Editing a minibinder against a Bacteroidota four helix bundle protein

The target is a four helix bundle protein from Bacteroidota.

Target sequence: MKLEELNIYKSADEISDTIWSIVETWDYYKKDTLGKQLVRAADSISANIAEGYGRFFFKENRNFCSYSRGSLLETKNWLGKAFRRKMISNETYNSLIADLDSLHKSLNGYIKYIKQQASDKKPSKPIS

Starting binder sequence: MDRSKLSKKELERLELKEEFDWQMKKIEKFFKDNNMLSDPDYRDLFRFFTAVLYYNFVEEWKKI

The predicted pose of the binder on its target:
Amino acid sequence: MKLEELNIYKSADEISDTIWSIVETWDYYKKDTLGKQLVRAADSISANIAEGYGRFFFKENRNFCSYSRGSLLETKNWLGKAFRRKMISNETYNSLIADLDSLHKSLNGYIKYIKQQASDKKPSKPIS
Amino acid sequence: MDRSKLSKKELERLELKEEFDWQMKKIEKFFKDNNMLSDPDYRDLFRFFTAVLYYNFVEEWKKI
Repeated sequence: MKLEELNIYKSADEISDTIWSIVETWDYYKKDTLGKQLVRAADSISANIAEGYGRFFFKENRNFCSYSRGSLLETKNWLGKAFRRKMISNETYNSLIADLDSLHKSLNGYIKYIKQQASDKKPSKPIS
Repeated sequence: MDRSKLSKKELERLELKEEFDWQMKKIEKFFKDNNMLSDPDYRDLFRFFTAVLYYNFVEEWKKI
């Protein structure tokens, strides 16, 4: 199964495309300020998932999954500001938050697994 | 299986398969122990972990 077929990646990627389409409708001032921050944070969610896909078992690097979760939280922060500033509808905001919360749950499970693996020890090689 | 009858290449591949199987069992145990398989979001995470493991297995297999 390829990365782009995995729902975790597809969800992050689709969220970022939706956010791009929303920001694209904003006036220049909103694009150049909040829009830049929101798009960058949203794009980083899927980018960090892709990075982790290639490195999980060869480099025990929790930074990639932590970076994805951090980018997700930052995306929620900027979406919250956009919502309170009347830049997105209640329906759009609630839909994106629901999608991000589902993804956030998955990333928390990811981090929990990695954390548990740090405490586990690989069995000794079988004796021939 | 009698390891003494395997070529170097065959032994390396067997050991890689054993590592893959061990890692797969760890992932399955984690999801079972935490009652995660009834939740669609955690099933998506399970698919992600198993796909990453398989991708890494194939890449290491090619090197042998």

Every structure and binding outcome here was predicted by computer rather than measured.

1. The first mutant, Phe30Thr, weakened predicted binding relative to the starting design, the initial template. Phe30, on the binder's first helix, had rested against target Lys112, Tyr113 and Gln116. Threonine is probably too small to cover that patch, though the mutant could not be placed reliably on the target.

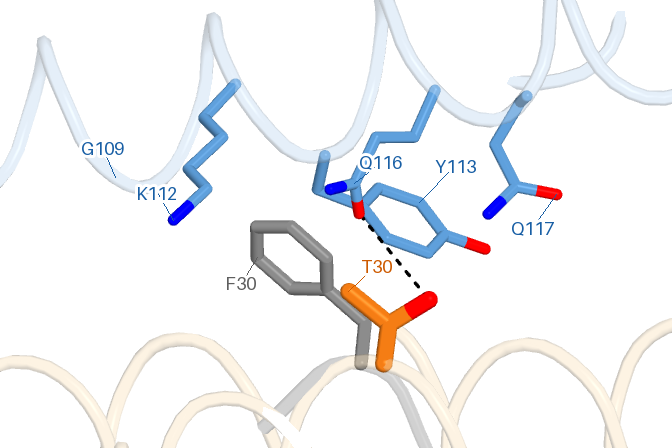
Phe30Thr near target Lys112, Tyr113 and Gln116, with the old side chain gray, the new one orange and target residues blue. Throughout, dashed lines are the polar contacts of just the one model drawn; the discussion ignores those that don't recur across predictions.

2. Carrying Arg47Phe + Asn56Tyr on the second helix, the modelled complex appeared less stable than the template's. Binder Arg47 had grazed target Leu6, and binder Asn56 had leaned on target Phe57. No trustworthy pose emerged with the two new rings, and neither edit can be blamed alone.

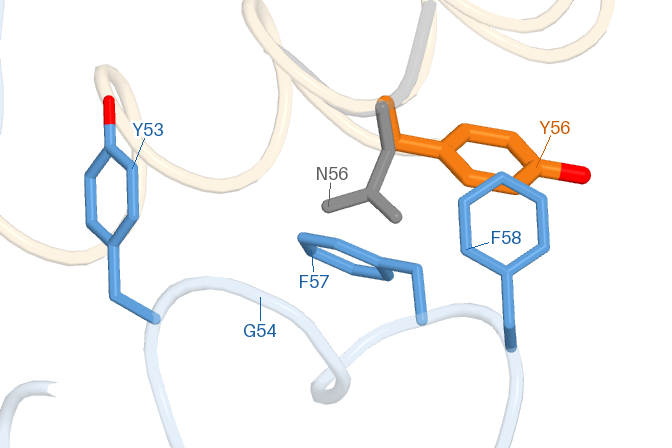
Asn56Tyr laid onto the template's pose, near target Tyr53, Phe57 and Phe58.

3. Predicted engagement of the target waned with Phe30Leu. The pose was again uncertain. Leucine is hydrophobic like phenylalanine, so the patch around target Tyr113 seems to need more than grease, perhaps a broad, flat ring.

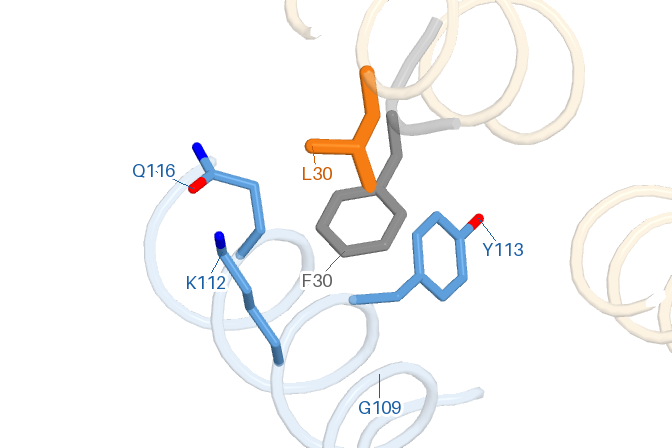
Phe30Leu near target Lys112, Tyr113 and Gln116.

4. Next came Glu60Arg, predicted to reduce binding. Glu60, late in the binder's second helix, had no lasting contact with the target, and the mutant had no dependable pose. The contacts do not explain the cost of this charge reversal.

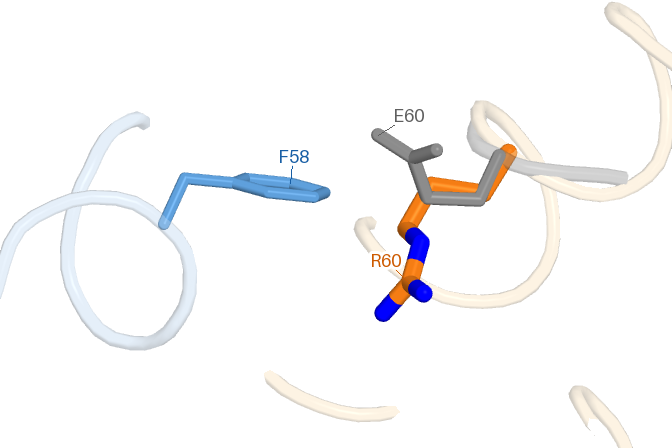
Glu60Arg laid onto the template's pose, with target Phe58.

5. The Phe48Asp mutant performed far better than the template in the predictions, and replaced it. Phe48, on the binder's second helix, had nestled among target Leu6, Ile8, Ile49, Tyr53 and Tyr110. Aspartate instead lay against target Leu6 and Asn7, hydrogen bonding to the Asn7 side chain and the backbone of Asn7 and Ile8. A carboxylate suits the exposed backbone amides at the start of a helix, which may explain the gain.

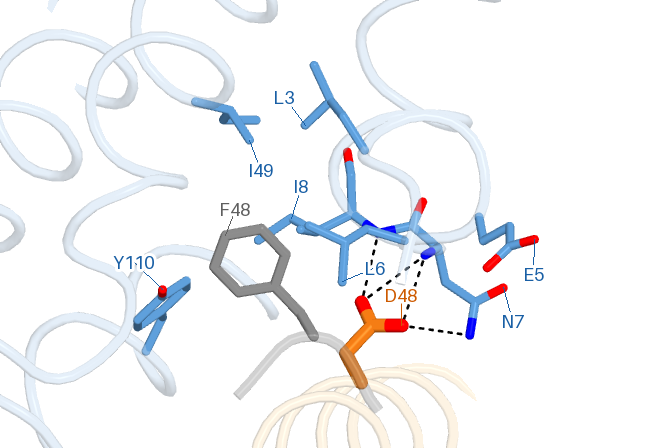
Phe48Asp among target Leu6, Asn7, Ile8, Ile49 and Tyr110.

6. With Phe20Tyr, predicted binding moved downward. Phe20, on the binder's first helix, had no consistent partner, and tyrosine only brushed target Phe58. The pose shifted, bringing binder Leu16 and Glu19 against that residue while binder Asp41 lost its hydrogen bond to target Ser102. The rearrangement may have cost more than it gained.

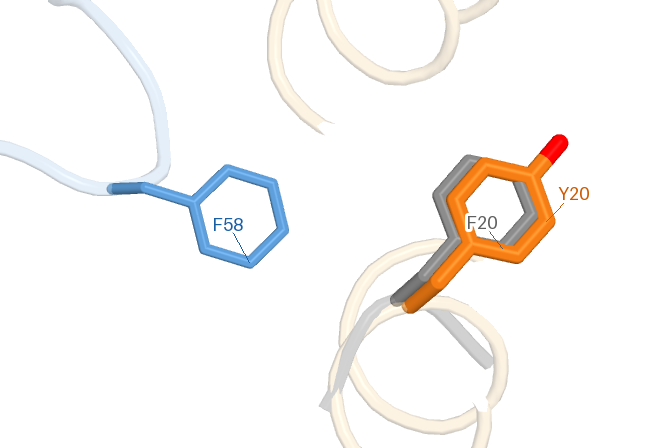
Phe20Tyr near target Phe58, with the old binder laid onto the new pose.

7. Gln23Ile + Lys26Asn greatly weakened predicted binding relative to the template. Both original residues, on the first helix, had lightly touched target Tyr113 and Gln117. Binder Asn26 hydrogen bonded to both, while binder Ile23 made no regular contact. These contacts do not explain so large a drop, and the edits were not tested separately.

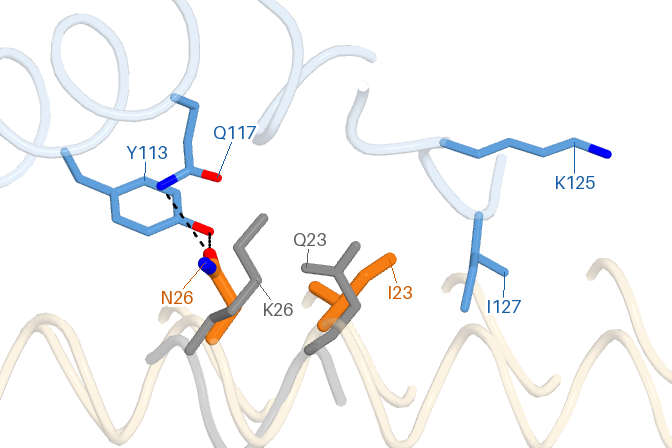
Gln23Ile + Lys26Asn near target Tyr113 and Gln117.

8. Carrying Asp48Phe + Phe49Met, the modelled complex appeared more stable, and this mutant became the template. In a shifted pose, binder Phe48 traded the aspartate's hydrogen bonds for hydrophobic contact with target Leu6, Ile8, Ile49 and Tyr53. Binder Phe49 had touched target Phe56, Phe57, Tyr110 and Tyr113, and methionine kept the two tyrosines. This mutant differed from the starting design only by Phe49Met, so its advantage over the start belongs to that edit. A flexible chain may fit beside binder Phe48 more easily than a second ring.

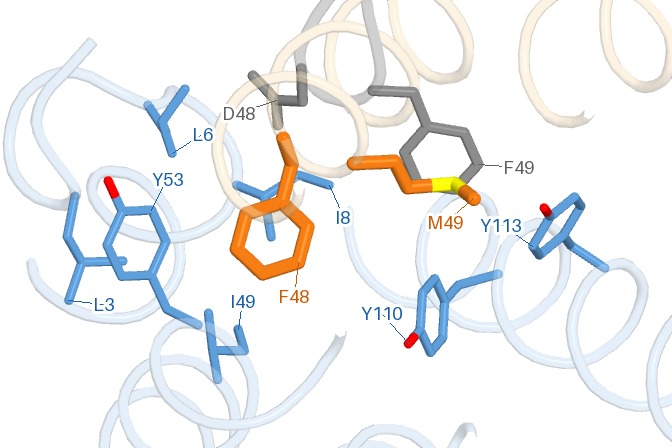
Asp48Phe + Phe49Met among target Leu6, Ile8, Ile49, Tyr53, Tyr110 and Tyr113.

9. Predicted engagement waned sharply with Met36Gln. Met36, in the loop between the binder's helices, had only skimmed target Gly109, and the more polar glutamine held no stable contact. So small a loss hardly explains the result, although methionine might help shape the loop.

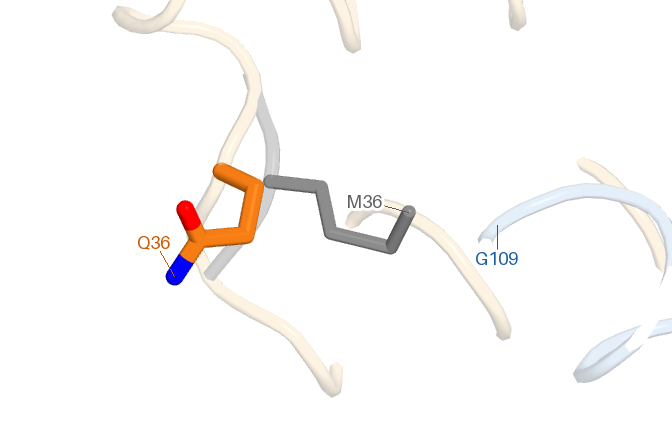
Met36Gln near target Gly109.

10. Next came Val52Ala, predicted to enhance binding and carried forward as the template. On the second helix, alanine touched target Tyr53 and Phe56 just as valine had, and elsewhere binder Trp22 gained contact with target Lys121. Alanine favors helices, and its small size may let this one settle more comfortably against the two rings.

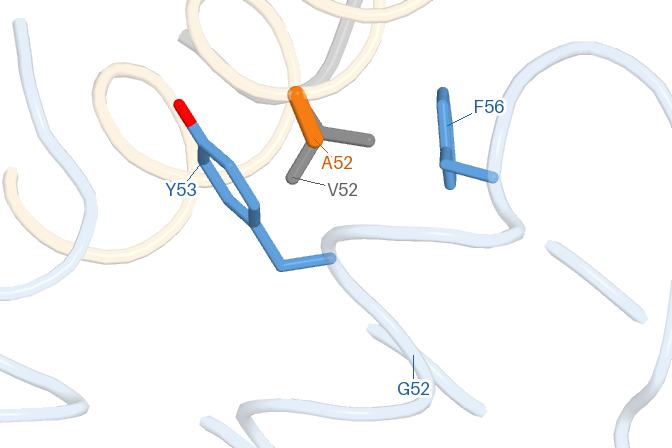
Val52Ala beside target Gly52, Tyr53 and Phe56.

11. The Arg3Lys + Trp22Phe mutant performed about on par with the template in the predictions, and was not kept. Binder Arg3, in the opening loop, had sat near the similarly charged target Lys125, while Trp22 on the binder's first helix had lain along target Lys121, Lys122 and Pro123. Neither replacement held a contact. Either these interactions mattered little, or relief from repulsion offset the lost packing.

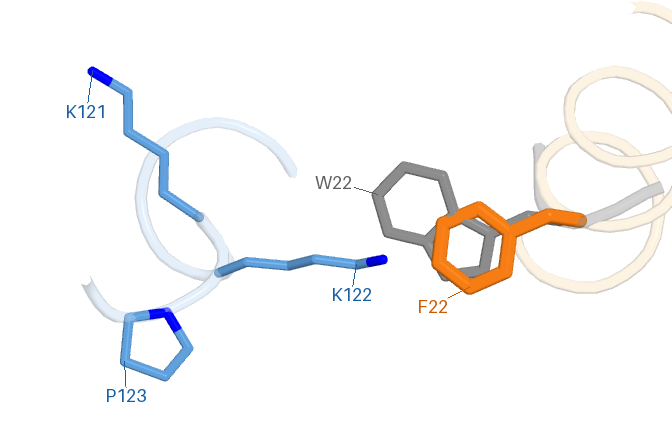
Trp22Phe near target Lys121, Lys122 and Pro123.

12. With Phe30Ile, predicted binding moved steeply downward. Isoleucine still reached target Tyr113 and Gln116 but not Lys112, and other losses included binder Lys26's hydrogen bond to target Gln117. Together with the threonine and leucine mutants, this suggests that the patch needs the reach and flat face of the ring.

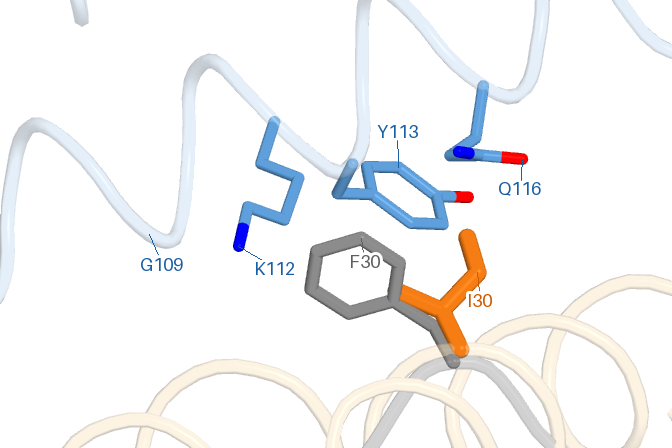
Phe30Ile near target Lys112, Tyr113 and Gln116.

13. Asp41Ala left predicted binding essentially unchanged, and the template stayed. Early in the second helix, aspartate had formed a salt bridge with target Lys105 and a hydrogen bond to target Ser102. Alanine lost both but still touched Lys105 and kept a backbone hydrogen bond to target Ser106. Polar pairs compete with water, so their net value here may have been small.

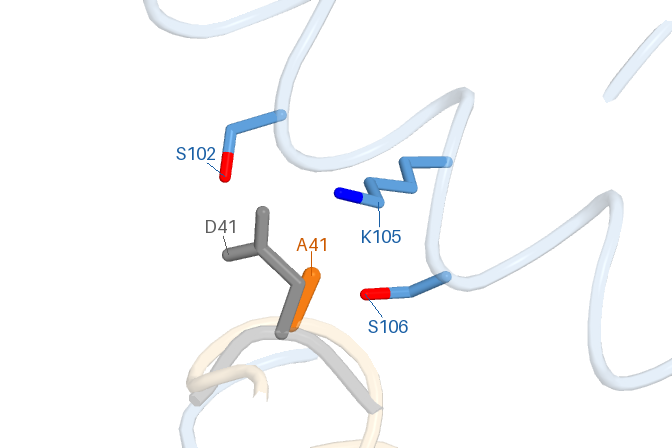
Asp41Ala beside target Ser102, Lys105 and Ser106.

14. Carrying Met36Asp, the modelled complex appeared less stable than the template's. Like glutamine, aspartate lost the faint contact with target Gly109. Both results fit a hydrophobic role for methionine within the binder's loop, though the interface contacts cannot confirm it.

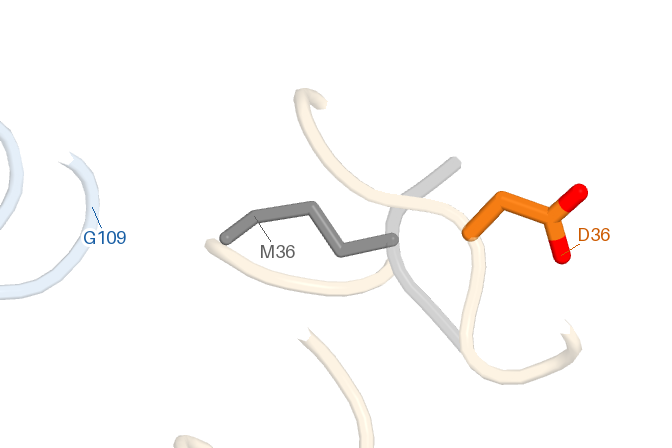
Met36Asp near target Gly109.

15. The Phe20Val mutant was predicted to perform about as well as the template, which was retained. Valine sat against target Phe57, which phenylalanine had only grazed, while binder Trp22 lost touch with target Lys121. This position apparently did not require a ring.

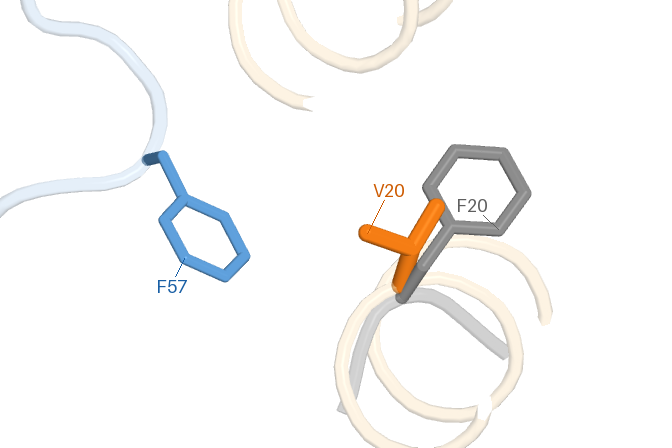
Phe20Val beside target Phe57.

16. With Ala52Trp, predicted binding fell a long way. Tryptophan touched target Tyr53, Phe57, Phe58 and Asn61 and hydrogen bonded to the target backbone. However, binder positions 49, 52 and 53 all lost contact with target Phe56. The bulky ring probably disrupted the helix's fit there, consistent with alanine outperforming valine.

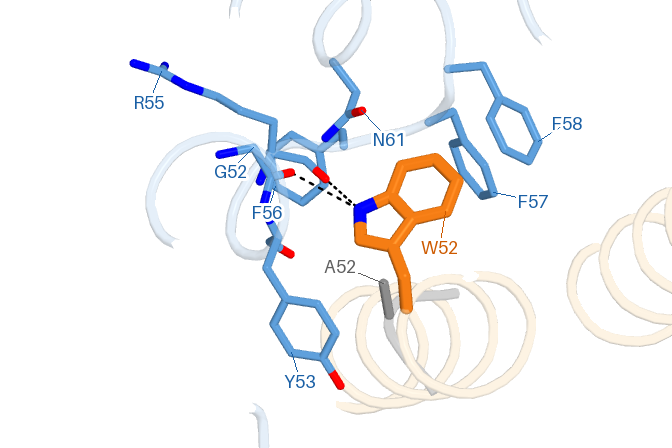
Ala52Trp among target Tyr53, Phe56, Phe57, Phe58 and Asn61.

17. Glu19Ile + Ile27Ala, both on the first helix, performed worse than the template in the predictions. Binder position 19 exchanged a salt bridge with target Lys122 and contact with target Phe57 for contacts with target Phe58 and Ile127. Binder Ala27 kept target Tyr113 but fell short of target Phe56. Either edit could have been responsible.

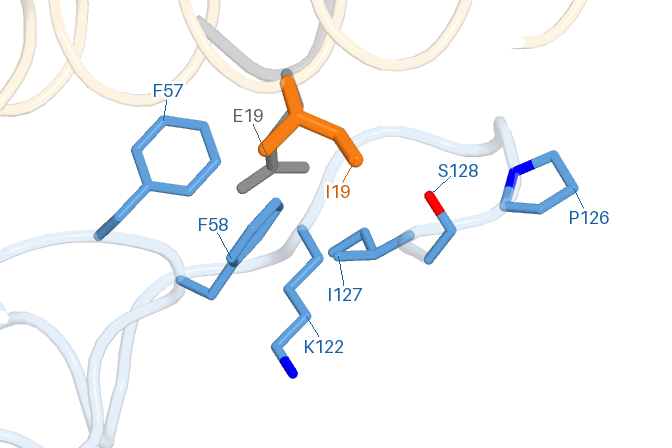
Glu19Ile near target Phe57, Phe58, Lys122 and Ile127.

The best design overall was mutant 10, which differed from the start by Phe49Met + Val52Ala. It was predicted to bind far better than the start, with a confidently modelled interface.

Final sequence: MDRSKLSKKELERLELKEEFDWQMKKIEKFFKDNNMLSDPDYRDLFRFMTAALYYNFVEEWKKI

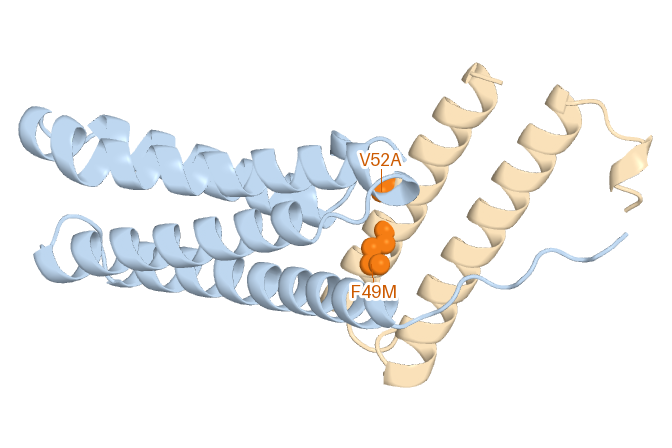
The final complex, with the target pale blue, the binder pale orange and the side chains changed by Phe49Met + Val52Ala as orange spheres.

Against this target, the predictions favor a hydrophobic face on the binder's second helix, built from Leu45, Phe48, Met49, Ala52 and Leu53. It meets target Leu6, Ile8, Tyr53, Phe56, Phe57, Tyr110 and Tyr113. Fit seems to matter more than bulk, with flexible methionine preferred at binder position 49 and small alanine at 52. At binder position 48, hydrogen-bonding aspartate beat phenylalanine when Phe49 was its neighbor, but Phe48 with Met49 did better still.

Elsewhere on the binder, the predictions favor an aromatic Phe30 against target Lys112, Tyr113 and Gln116, and methionine at loop position 36. They tolerate alanine at 41 and valine at 20. They disfavor smaller nonaromatic residues at 30, polar ones at 36, bulk at 52, tyrosine at 20 and arginine at 60.